Researcher: The target is 8-oxo-dGTP diphosphatase from Deferribacterales: MTDVAAAVIFKDNKVFLARRGAAQRLGGFWEFPGGKIEQGESGAEAIIREIKEELGINVQVGGLIGQCVHHYDTWSIRLIVYECDWISGRLVPRVHDDTAWVGADELASYSLAPADVHFVEPVRAIMLSRA

The starting nanobody, numbered sequentially like the target, is: EVQLVESGGGLVQAGGSLRLSCAASGRTFSILSVGWFRQAPGKERTFVARILEKDGSTYYADSVKGRFTISRDNAKNTVYLQMNSLKPEDTAIYYCAADAQVSPYSYSDYWGQGTQVTVSS

Modeller: Every structure and binding outcome here is a computed prediction, not a measurement.

Researcher: What does Y59->H + Y105->T + S106->R do to the binder?

Modeller: Y59 in CDR2 rests against target R19, A22 and G28, while Y105 and S106 in CDR3 only graze target H71. This candidate ranks far worse than the start, which we keep. It has no reliable pose, and the three mutations' effects cannot be separated.

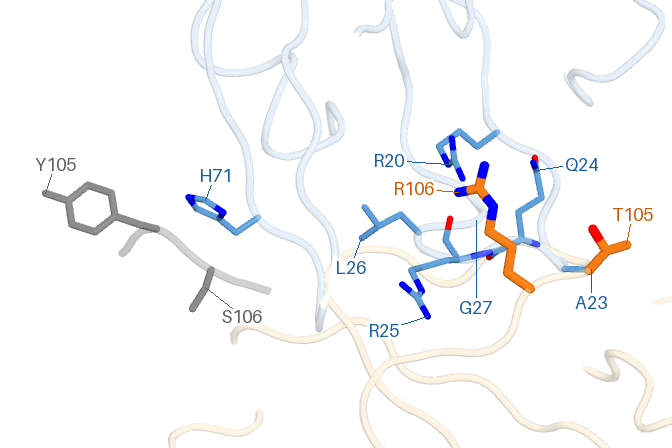
S106->R and Y105->T are overlaid on the earlier pose, with old side chains gray, new ones orange and target residues, including R25 and H71, blue. Only one of the repeated predictions is pictured each time, with dashes for its possible hydrogen bonds; the discussion ignores those that don't recur across predictions.

Researcher: How about L32->M + Y59->W + D99->E?

Modeller: L32 in CDR1 touches target F29, and Y59 covers target R19, A22 and G28. D99 in CDR3 contacts target L26 and hydrogen-bonds to its backbone. Predicted affinity rises sharply, making this the best design so far. W59 and E99 keep those contacts, M32 adds target P114, and binder P104 gains a backbone hydrogen bond to target H118. The larger side chains may fill the interface better, though this candidate alone cannot apportion credit.

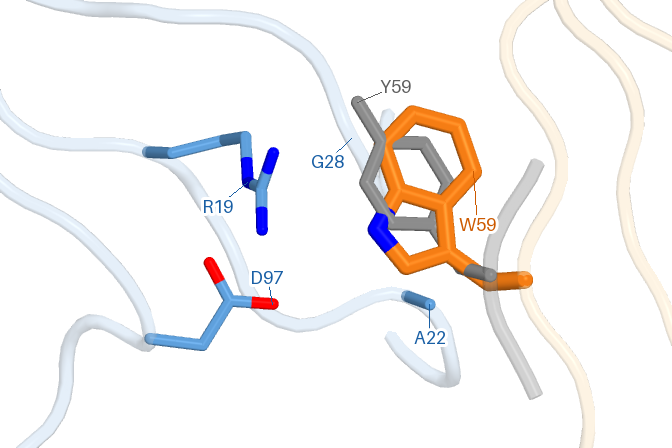
Y59->W is shown with target R19, A22, G28 and D97.

Researcher: From there, what about D55->N + Y105->Q + Y107->P?

Modeller: D55 in CDR2 brushes target S111. Y105 and Y107 both form backbone hydrogen bonds with target H71, and Y107 also with D73; they lean on target H118 and Y72, respectively. The candidate ranks much lower, with no dependable pose. Proline lacks a backbone NH and could disrupt that pairing, but the other mutations may contribute.

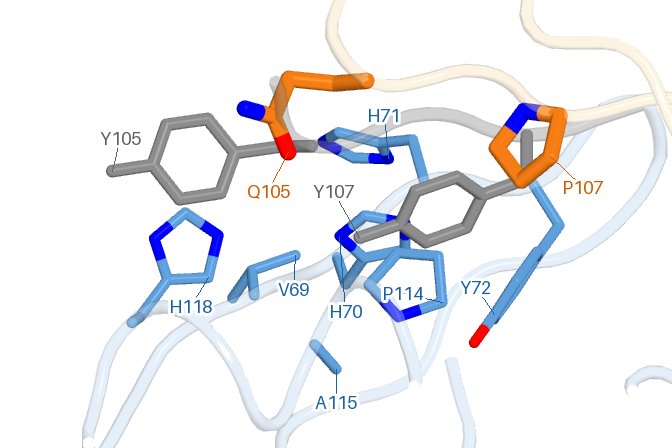
Y107->P and Y105->Q appear beside target H71, Y72 and H118.

Researcher: And W59->Y by itself?

Modeller: W59 lies across target R19, A22 and G28. With tyrosine restored, the binder is predicted to bind far more weakly and cannot be placed with confidence. So tryptophan matters alongside M32 and E99, perhaps because its ring fits this patch better than tyrosine's.

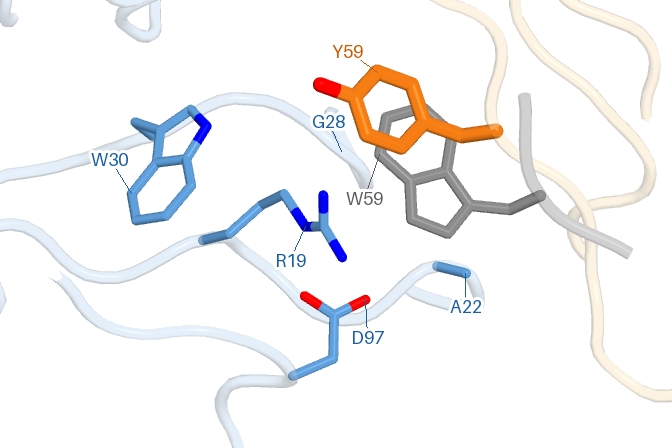
W59->Y is drawn with target R19, A22, G28 and W30.

Researcher: What happens with Y105->L + S106->I + S108->T in CDR3?

Modeller: Y105 pairs with the target's H71 backbone and touches its H118, S106 contacts target H71, and S108 hydrogen-bonds to target D73. Predicted affinity falls steeply. The hydrogen bonds survive, but L105 misses H118, I106 only skims H71, and binder S33 loses target F29. Poorer packing is a plausible cause.

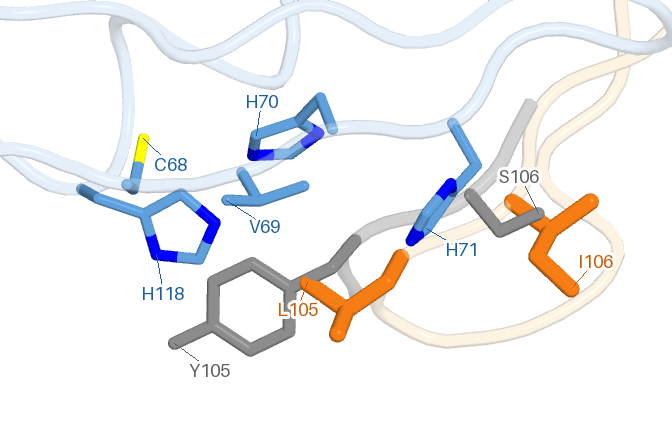
Y105->L and S106->I are shown near target H70, H71 and H118.

Researcher: What about R50->T?

Modeller: R50 in CDR2 hydrogen-bonds to the target backbone at A22 and Q24 and sits against G27. The candidate ranks far worse and has no trustworthy pose. Threonine is probably too short to bridge those backbone groups.

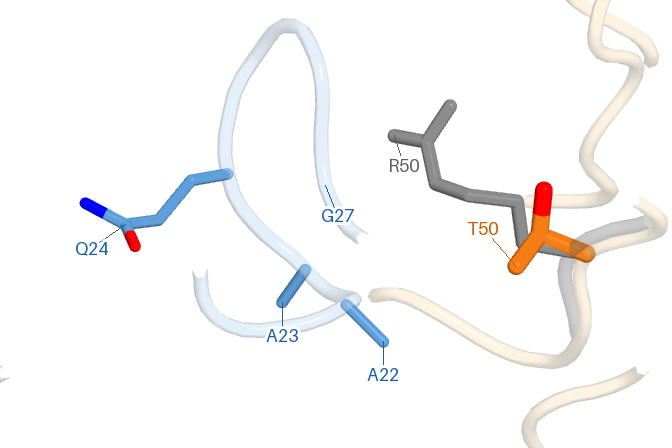
R50->T is overlaid on the earlier pose beside target A22, Q24 and G27.

Researcher: How does L52->A + Y107->F + S108->D fare?

Modeller: L52 in CDR2 touches target F29. Y107 runs along target H71, Y72 and D73, and S108 bonds to that same D73. Predicted binding is much weaker, and the pose is uncertain. Alanine may leave a gap, and aspartate may repel D73, but neither is tested alone.

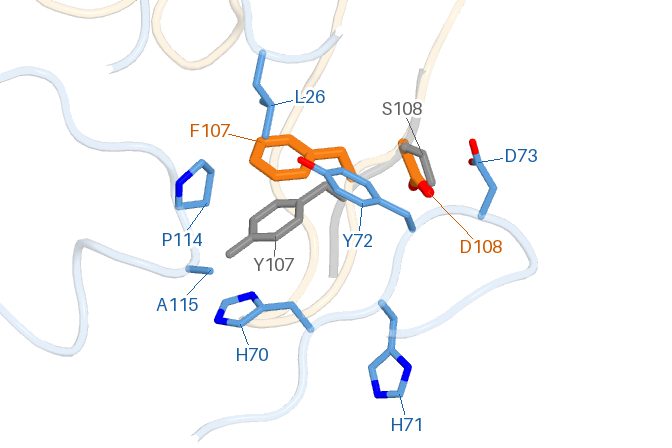
Y107->F and S108->D are laid onto the earlier pose near target H71, Y72 and D73.

Researcher: And R50->Q?

Modeller: This replaces the arginine that bridges the target's A22 and Q24 backbone. The candidate ranks far lower, without a convincing pose. Glutamine can donate hydrogen bonds, so polarity alone seems insufficient; arginine's reach or charge may matter.

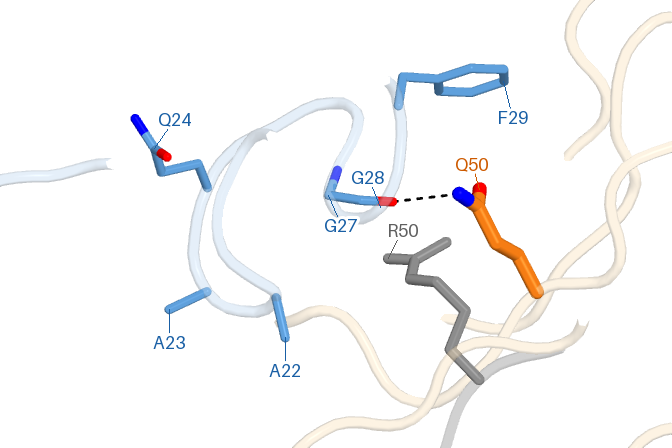
R50->Q appears with target A22, Q24, G27 and F29.

Researcher: What does L52->I do?

Modeller: L52 rests on target F29. Predicted affinity drops sharply, although I52 keeps that contact and adds target G28. The contacts do not explain the loss; branching closer to the backbone might fit poorly here.

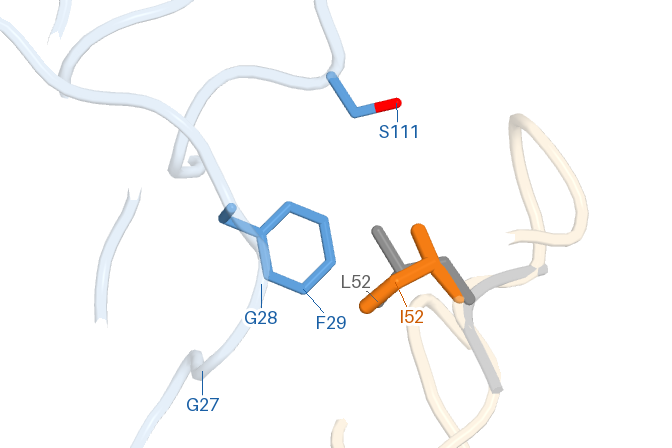
L52->I is shown beside target G28, F29 and S111.

Researcher: What about R50->L + Y107->E + S108->Y?

Modeller: R50 bonds to target A22 and Q24, Y107 to target H71 and D73, and S108 also to D73. This ranks much worse, and no pose is reliable. Leucine's side chain cannot make arginine's hydrogen bonds, which may be enough to explain it, though the CDR3 mutations could also hurt.

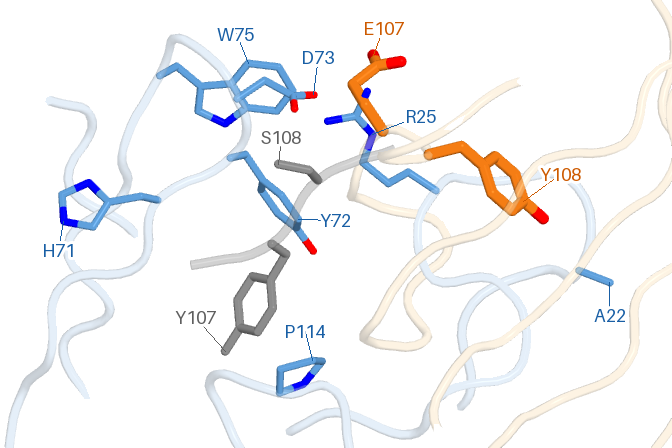
Y107->E and S108->Y are overlaid on the earlier pose near target R25, Y72 and D73.

Researcher: And R50->S alone?

Modeller: Arginine's bonds to target A22 and Q24 and its contact with G27 are again at stake. The candidate is predicted to bind far more weakly, with no settled pose. Like threonine and glutamine, serine presumably cannot replace a long, charged side chain with several hydrogen-bond donors.

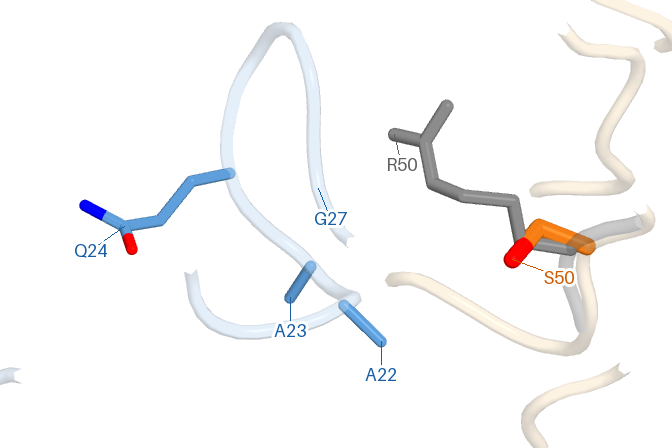
R50->S is laid onto the earlier pose with target A22, Q24 and G27.

Researcher: How does F29->S + Y105->T + Y107->V compare?

Modeller: The binder's own F29, in CDR1, has no consistent target contact. Y105 and Y107 pair with the target backbone and touch its H118 and Y72. This ranks higher and becomes the best design so far. S29 makes no steady contact either. Both CDR3 positions keep their bonds to target H71. T105 trades the H118 contact for a backbone hydrogen bond to target H70, while V107 loses the bond to target D73 but touches Y72 and P114. Beta-branched residues favor extended backbones and may suit this pairing, though no mutation is isolated.

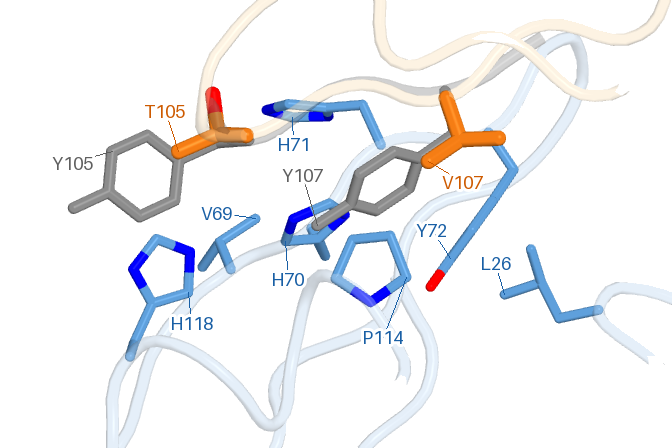
Y107->V and Y105->T appear with target H70, H71, Y72 and P114.

Researcher: On that background, what does W59->H do?

Modeller: W59 still covers target R19, A22 and G28. The candidate is predicted to bind more tightly, so histidine is carried forward. H59 touches the same residues, while binder K54 gains hydrogen bonds to the target backbone at A108 and Y110, and binder D55 gains one to target S111. The smaller ring may let CDR2 settle differently, but size alone cannot explain why tryptophan outranks tyrosine.

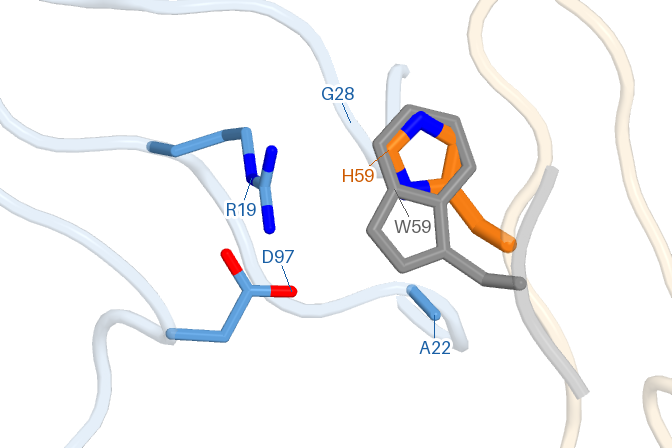
W59->H is shown with target R19, A22, G28 and D97.

Researcher: What about M32->F + H59->Y + T105->V?

Modeller: M32 touches target F29 and P114, H59 occupies the patch around target A22, and T105's backbone bonds to target H70 and H71. Predicted affinity falls a long way. F32 adds target L26, Y59 keeps the patch and binder S106 gains contact with H71, but V105 and binder P104 both lose their bonds to H70. That loss may contribute, as may tyrosine at 59, which is also unfavorable when it replaces tryptophan.

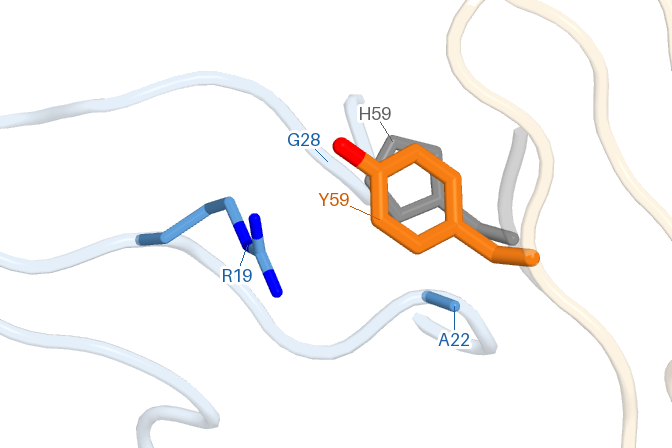
H59->Y is drawn beside target R19, A22 and G28.

Researcher: And P104->T?

Modeller: P104 in CDR3 hydrogen-bonds through its backbone to target H70 and H118. The ranking is essentially unchanged, so proline stays. T104 keeps the H118 bond, both it and T105 lose H70, and binder S106 gains contact with target H71. These changes may offset each other, and the H70 bonds appear dispensable here.

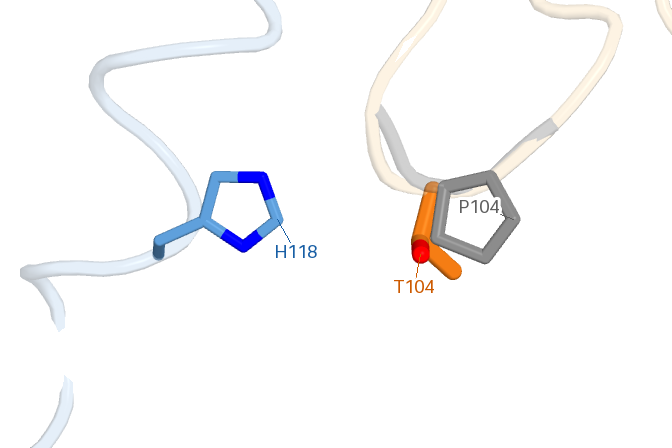
P104->T appears beside target H118.

Researcher: What does S33->V do?

Modeller: S33 in CDR1 sits against target F29. The candidate ranks far lower than the best design so far. V33 keeps that contact, but binder R50 loses its bond to target Q24, binder K54 its bond to target Y110, and binder L52 its contact with target G28. The extra bulk probably nudges CDR2 out of position.

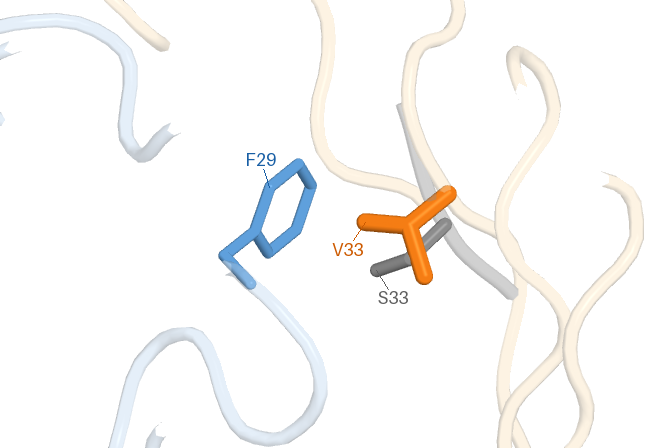
S33->V is shown against target F29.

Researcher: Which design is best overall?

Modeller: It carries F29->S + L32->M + Y59->H + D99->E + Y105->T + Y107->V, ranks far better than the start and has a confidently predicted interface: EVQLVESGGGLVQAGGSLRLSCAASGRTSSIMSVGWFRQAPGKERTFVARILEKDGSTHYADSVKGRFTISRDNAKNTVYLQMNSLKPEDTAIYYCAAEAQVSPTSVSDYWGQGTQVTVSS

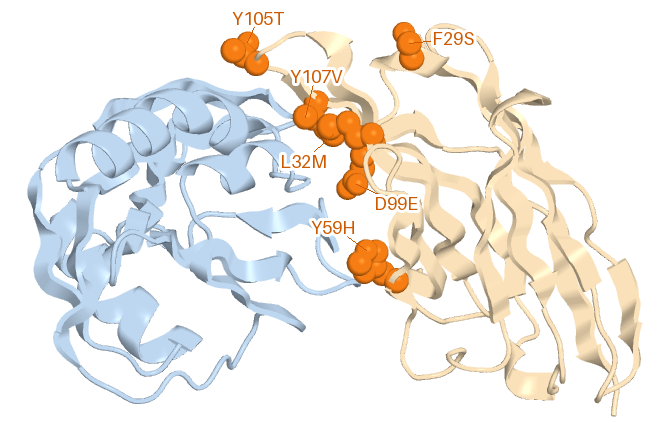
The final complex shows the target in pale blue and the binder in pale orange, with side chains that differ from the start as orange spheres.

Researcher: What does this target want from a binder?

Modeller: The predictions favor arginine at binder position 50, reaching the target backbone at A22 and Q24. Around target F29, they favor flexible M32, small S33 and leucine at 52. At 59, histidine ranks above tryptophan, and tryptophan above tyrosine, each in its own background. Polar K54 and D55 bond to the target around A108 to S111, and E99 to its L26 backbone. Binder F47 against target A22 and A23, and binder D109's salt bridge to target R25, persist but are untested.

In CDR3, the predictions favor backbone pairing with target H71, with compact, beta-branched T105 and V107, plus S108 bonding to target D73. Position 104 accepts proline or threonine. They argue against shorter, neutral residues at 50, isoleucine at 52 and valine at 33. Proline or glutamate at 107 and aspartate at 108 also look risky, although that evidence comes only from combined mutations.